Engineer: This site mixes greasy and charged side chains across helix and loop, so a binder must cover the former without burying the latter unpaired. The target is a DUF4286 family protein from Sphingomonas, possibly a single domain.

Target sequence: MAKYQLLVVTNPVEGREDEYNDWYDNQHLADVIAMDGYTAAKRYTVTALMGDKPAGTYAAVYEMETEDPITAFESLGKAMDAGTMYISDAMDPVRLSVSLLTPIG

Starting nanobody: QVQLQESGGGLVQAGGSLRLSCAASGRTSSLYAMGWFRQAPGKEREFVAAVRLLLGSTYYADSVKGRFTISRDNAKNTVFLQMNSLKPEDTAVYYCAGLLLLFSVRSERYYPYWGKGTQVTVSS

Predicted complex (target, then binder):
Amino acid sequence: MAKYQLLVVTNPVEGREDEYNDWYDNQHLADVIAMDGYTAAKRYTVTALMGDKPAGTYAAVYEMETEDPITAFESLGKAMDAGTMYISDAMDPVRLSVSLLTPIG
Amino acid sequence: QVQLQESGGGLVQAGGSLRLSCAASGRTSSLYAMGWFRQAPGKEREFVAAVRLLLGSTYYADSVKGRFTISRDNAKNTVFLQMNSLKPEDTAVYYCAGLLLLFSVRSERYYPYWGKGTQVTVSS
């Protein structure tokens, strides 16, 4: 199994930051880690130091162990389609980015 | 920051076919999925079809399976909806929509970007 990381940068909807963080911390991380190919997760706050502003003020990094990380990523969307993964309305659906990190060494 | 422009709507007799196109411009690399929704007069807007742009997985409403086919171009900037065996019940304004994250492709609330719509009218 190859190892990757998924970097997800998101924001709360204005005025709903507590609801967003409660959902993320108390439900969402566990839901993602329960999916095949995901083994761990950690959340971070993002402070912009220089350059263009990042897509959001919160980041989640998911550890992945899989032969096909793109399929593992798309399986999250399929779970949402099937109604088996809850996504809070407190997450901003516009300001976000998702990147796959592949170890160099 | 994504603009969507539909084309290809029109009037067609029942049993006929139409092909809708949706061209995406702007920050299109941020799109995860593109889809089609439709709204008939007096009804709520409903999901028709979607494609996830990374692997090309396609999704259809039960009412259009086997009759409609969604596809995309090689550059992933344009999606198409081939509508065959059209029925009067398919008459609606068809909207192209764009999705940024792996939310459900079936729920319109997750699509931040929308085209202005194109009218499809199927006469009996």

Analyst: All structures and binding effects here come from computation, not measurement. Numbering is sequential along each chain, with no antibody scheme. Each trial modifies the parent sequence, the best design so far.

Engineer: Choose one label for L102->P, in the binder's CDR3: beneficial, detrimental or neutral.

Analyst: Neutral, by prediction. The nanobody has no reliable placement on the target with either residue, so there are no contacts to compare. The parent sequence stays.

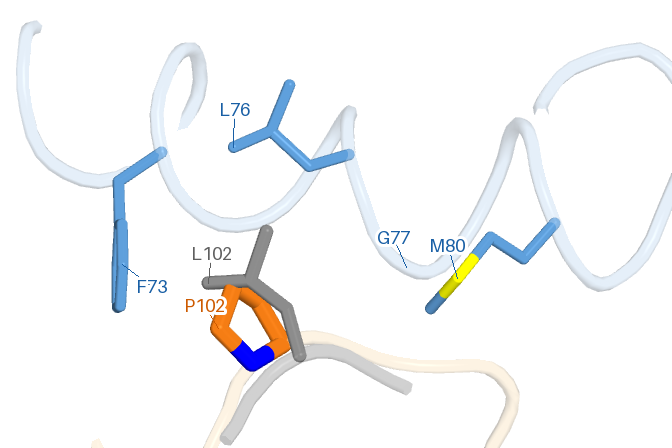
L102->P near target F73, L76, G77 and M80, with the old side chain gray, the new one orange and target residues blue. These views use one predicted model apiece and draw its polar contacts as dashes; the text goes by what most predictions agree on, which may be fewer bonds.

Engineer: Does S104->P, also in CDR3, impair binding?

Analyst: No, predicted binding is about the same. Proline restricts the backbone, but the binding mode remains uncertain, and the replacement is not kept.

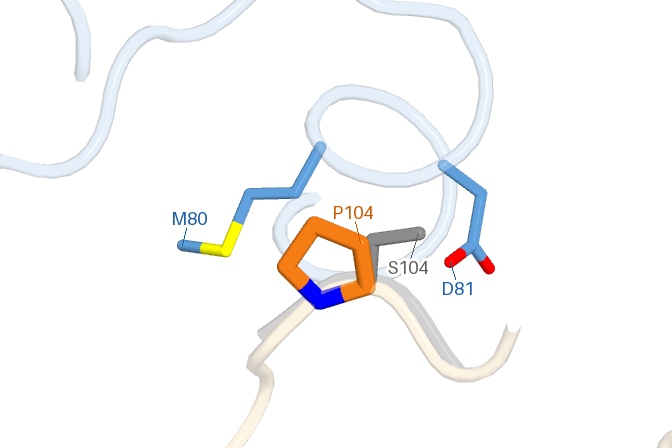
S104->P with target M80 and D81.

Engineer: Suppose someone swaps in L55->H in CDR2 and S104->R in CDR3. Is that an upgrade?

Analyst: No, a predicted downgrade. Both side chains become more polar, but without a dependable pose I cannot blame either.

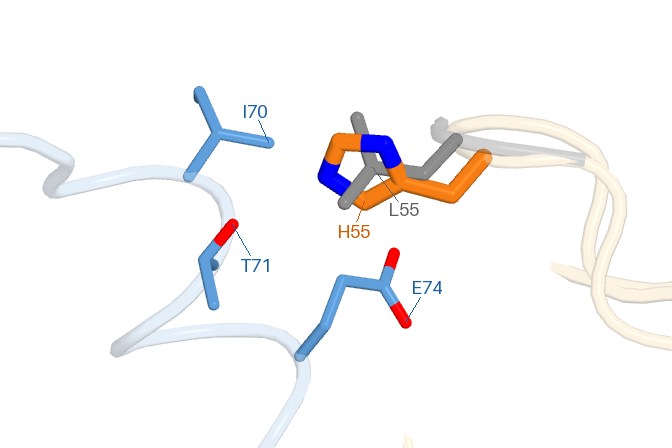
L55->H with target I70, T71 and E74.

Engineer: Rate L54->F with L55->Y, both in CDR2.

Analyst: Harmful, the prediction says. Aromatic rings replace the leucines, yet the nanobody still has no settled position, so contacts offer no explanation.

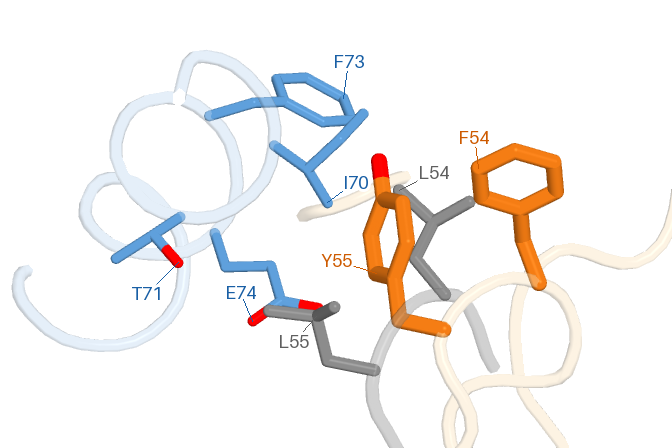
L54->F and L55->Y with target I70, T71, F73 and E74.

Engineer: Suppose S107->R and Y110->W are present in CDR3. Is this a poorer binder?

Analyst: No, a better one by prediction, and a defined pose emerges. Binder W110 lies against target I87, S88 and P93, while binder R107 makes no consistent contact. The broad indole plausibly suits that loop, though this trial cannot divide the credit. Both replacements enter the parent sequence.

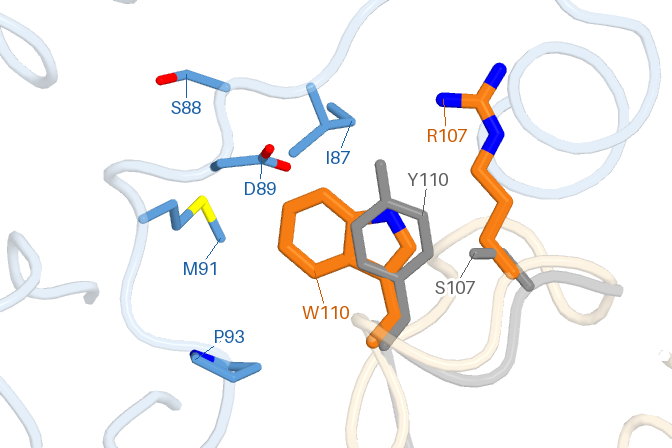
S107->R and Y110->W with target I87, S88, D89, M91 and P93.

Engineer: Which label fits R52->K with L55->M, in CDR2?

Analyst: Detrimental, as modelled, and the pose becomes uncertain again. In the parent sequence, binder R52 forms a salt bridge with target D81 and a hydrogen bond to the G77 backbone, while binder L55 rests on target I70 and E74. Lysine keeps the charge but may not span both partners as arginine does. The methionine could also be responsible.

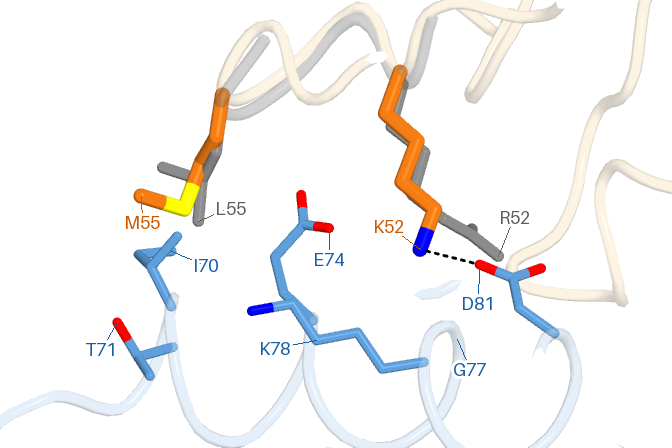
R52->K and L55->M with target I70, T71, E74, G77, K78 and D81.

Engineer: Does S104->P impair binding in the current parent sequence?

Analyst: No, it greatly improves predicted binding. The serine touches target M80 and hydrogen-bonds to D81. Proline gives up that bond but meets both M80 and I87. Elsewhere, binder S57 gains a hydrogen bond to target K78 and binder W110 reaches D89, while binder L54 leaves E74 and binder L102 leaves M80.

A rigid, nonpolar ring probably suits this greasy spot. Since it made little difference earlier, its benefit seems to need the rest of CDR3 seated. It is carried forward.

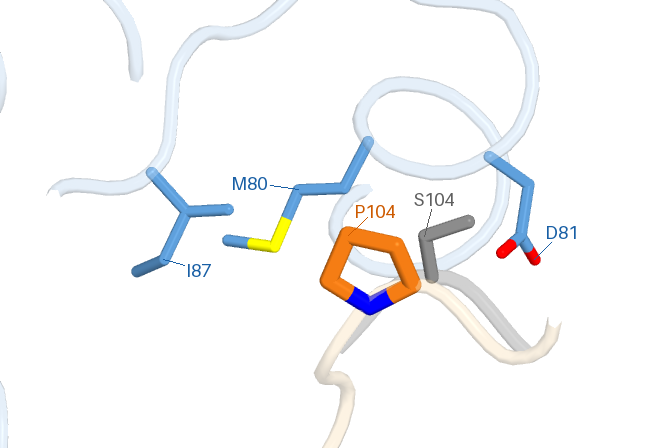
S104->P with target M80, D81 and I87.

Engineer: And is L102->P an upgrade on that background?

Analyst: No, a downgrade in the prediction. Leucine covers target F73, L76 and G77. Proline keeps F73 and gains a backbone hydrogen bond with G77 but loses L76, and binder Y59 comes off target D81. With a pose established, leucine's reach appears worth more than the new bond.

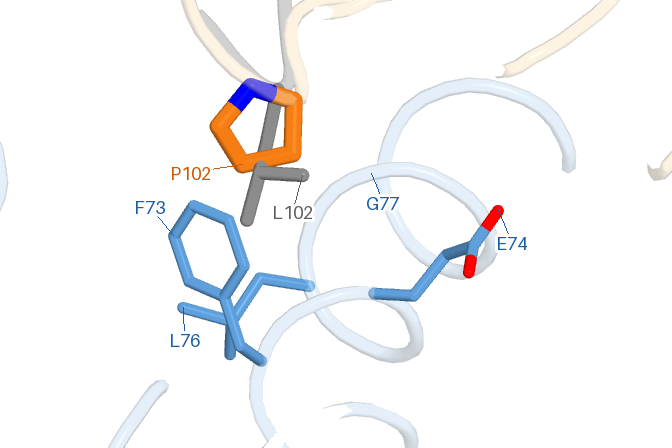
L102->P with target F73, E74, L76 and G77.

Engineer: Rate L55->M in CDR2 together with R109->M in CDR3.

Analyst: Most likely harmful, as computed. Binder M55 keeps target I70 and E74 but loses T71. Binder R109 hydrogen-bonds to the backbone of target D89 and M91 and touches P93, whereas M109 only leans on D89. Methionine's side chain cannot donate those bonds, which may matter, but neither replacement is isolated.

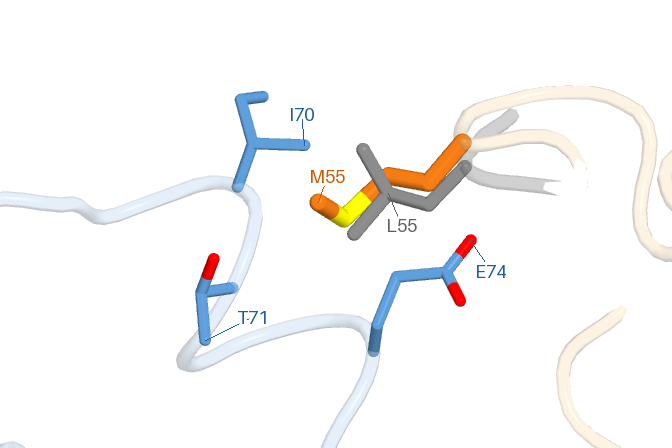
L55->M with target I70, T71 and E74.

Engineer: With Y59->G in CDR2, is this a poorer binder?

Analyst: Yes, it is expected to be poorer. Tyrosine sits against target D81, and glycine makes no lasting contact. Binder R52 also loses its hold on target G77, and binder S57 its bond to K78, although binder L102 regains M80. The ring may therefore help position its CDR2 neighbors.

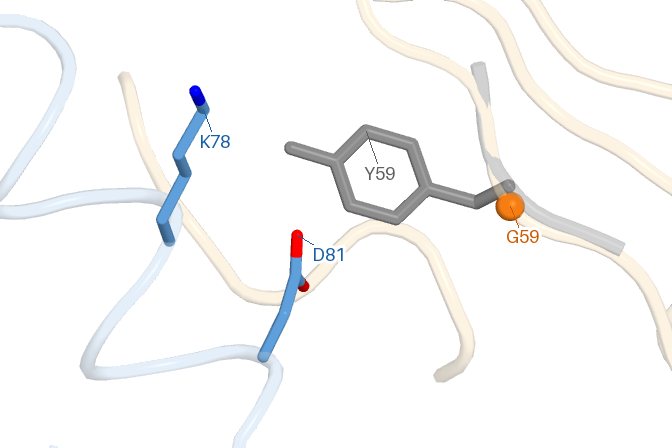
Y59->G with target K78 and D81.

Engineer: Choose a label for L54->K in CDR2 plus R109->V in CDR3.

Analyst: Strongly detrimental by prediction, with no trustworthy pose left. Lysine puts a charge where leucine meets hydrophobic target I70 and F73, and valine removes arginine's bonds to the backbone of target D89 and M91. Either could account for the loss.

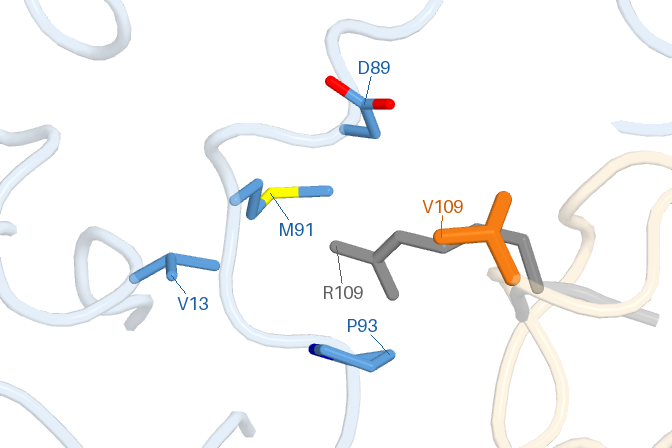
R109->V with target V13, D89, M91 and P93.

Engineer: Does R52->F, in CDR2, impair binding?

Analyst: Yes, predicted binding is badly impaired. Phenylalanine still contacts target E74 and G77, but the D81 salt bridge and the G77 backbone bond disappear. Binder R106 takes up D81 and binder R109 pairs with D89, without making up the loss. Together with the lysine trial, this suggests that position 52 needs arginine's particular polar head.

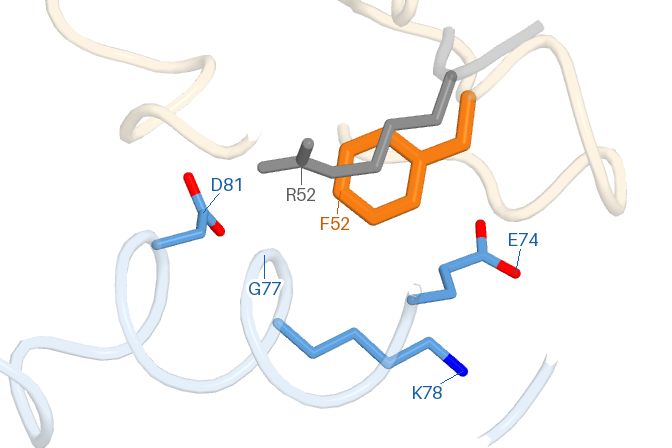
R52->F with target E74, G77, K78 and D81.

Engineer: Would L55->V alone be an upgrade?

Analyst: No, a modelled downgrade. Leucine spans target I70, T71 and E74, while the shorter valine reaches only E74. Binder R52 also loses its bond to target G77. Leucine's length and shape seem to fit this helix, consistent with the histidine, tyrosine and methionine designs faring worse, though those carry other replacements.

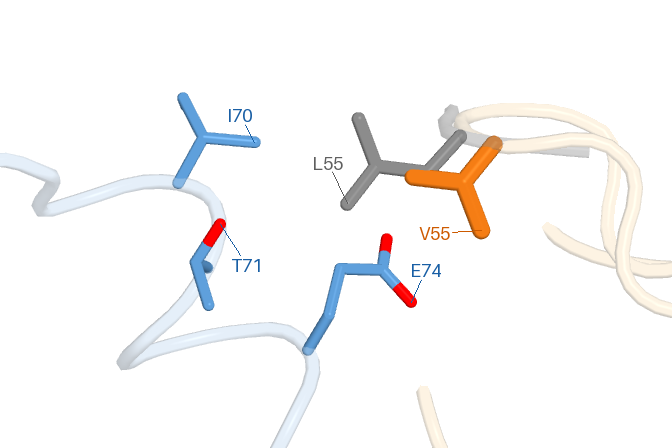
L55->V with target I70, T71 and E74.

Engineer: Rate W110->L, in CDR3.

Analyst: Very harmful, according to the prediction. Tryptophan spreads over target I87, S88, D89, M91 and P93, whereas leucine just grazes P93. Binder F103 loses target L96, and binder Y59 loses D81. Being hydrophobic is apparently not enough here, and the large, flat ring probably anchors the wider interface.

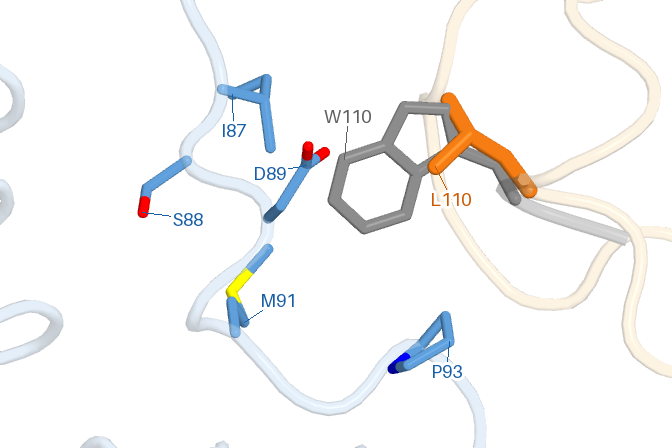
W110->L with target I87, S88, D89, M91 and P93.

Engineer: Suppose L101->G is present in CDR3. Does the nanobody become a poorer binder?

Analyst: No, a far better one in the prediction. Leucine contacts target L96 and V98, and glycine only brushes L96, so local contacts do not explain the gain. Binder Y32 in CDR1 now touches and hydrogen-bonds to target E74, which binder L54 also reaches. Binder R52 leaves E74, and the bond from binder S57 to target K78 goes. Less bulk or a freer backbone may let the loops settle better. G101 joins the parent sequence.

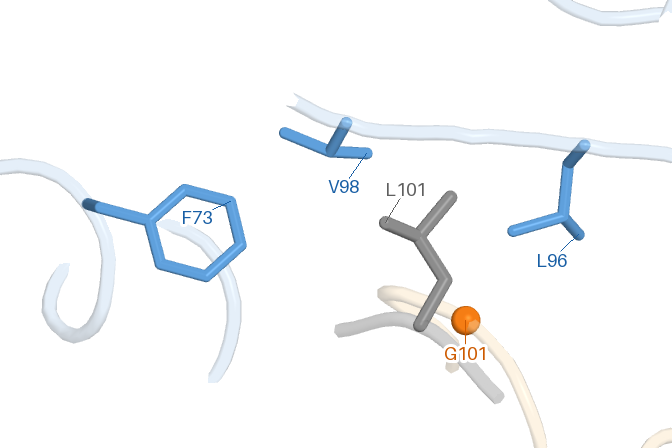
L101->G with target F73, L96 and V98.

Engineer: Which label fits L100->S with G101->Y, both in CDR3?

Analyst: Detrimental, as computed. Binder position 100 trades target V94 for L96, and Y101 contacts target V8, I87, M91, L96 and V98. However, binder Y32 and L54 no longer pack against target E74, and binder R52 loses its G77 bond. Bulk at 101 may again be shifting the other loops, though the serine could contribute.

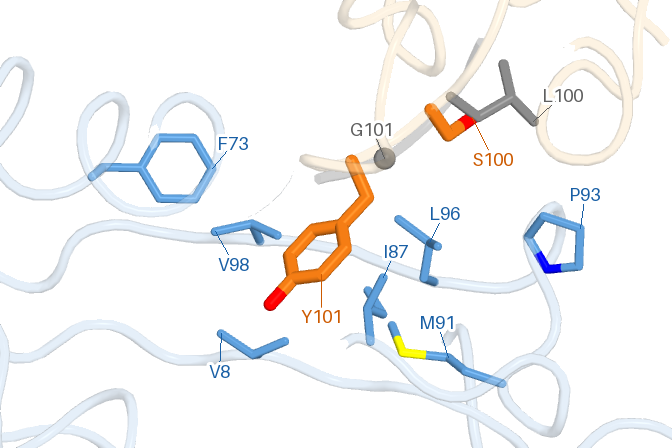
L100->S and G101->Y with target V8, F73, I87, M91, P93, L96 and V98.

Engineer: Which design comes out best overall?

Analyst: The one carrying L101->G, S104->P, S107->R and Y110->W. Its predicted binding is far better than the start's, with a confidently modelled interface.

Final sequence: QVQLQESGGGLVQAGGSLRLSCAASGRTSSLYAMGWFRQAPGKEREFVAAVRLLLGSTYYADSVKGRFTISRDNAKNTVFLQMNSLKPEDTAVYYCAGLLGLFPVRRERWYPYWGKGTQVTVSS

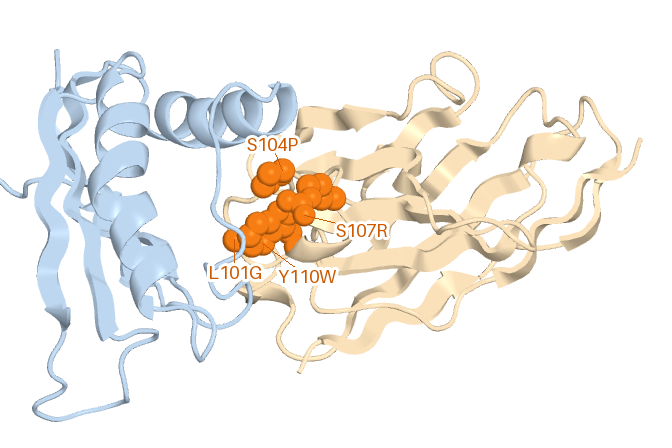
The final complex, with the target pale blue, the binder pale orange and side chains that differ from the start as orange spheres.

Engineer: What does this target want from a binder?

Analyst: Along the target's helical face, the predictions favor binder R52 linking G77 and D81, with binder Y59 also on D81 and binder Y32 on E74. They favor leucines at binder positions 54, 55 and 102 to cover target I70, F73 and L76, and proline at 104 against target M80 and I87.

On the target loop from I87 to L96, they favor a broad tryptophan at binder position 110, accompanied by F103. Binder R107 and R109 both pair with target D89 in the final model, though neither is tested alone and R109 lies near the like charge of target R16.

The predictions argue against replacing binder R52, shrinking positions 55, 59 or 110, or putting proline at 102. They also disfavor bulk at 101, where glycine does best despite touching the target least.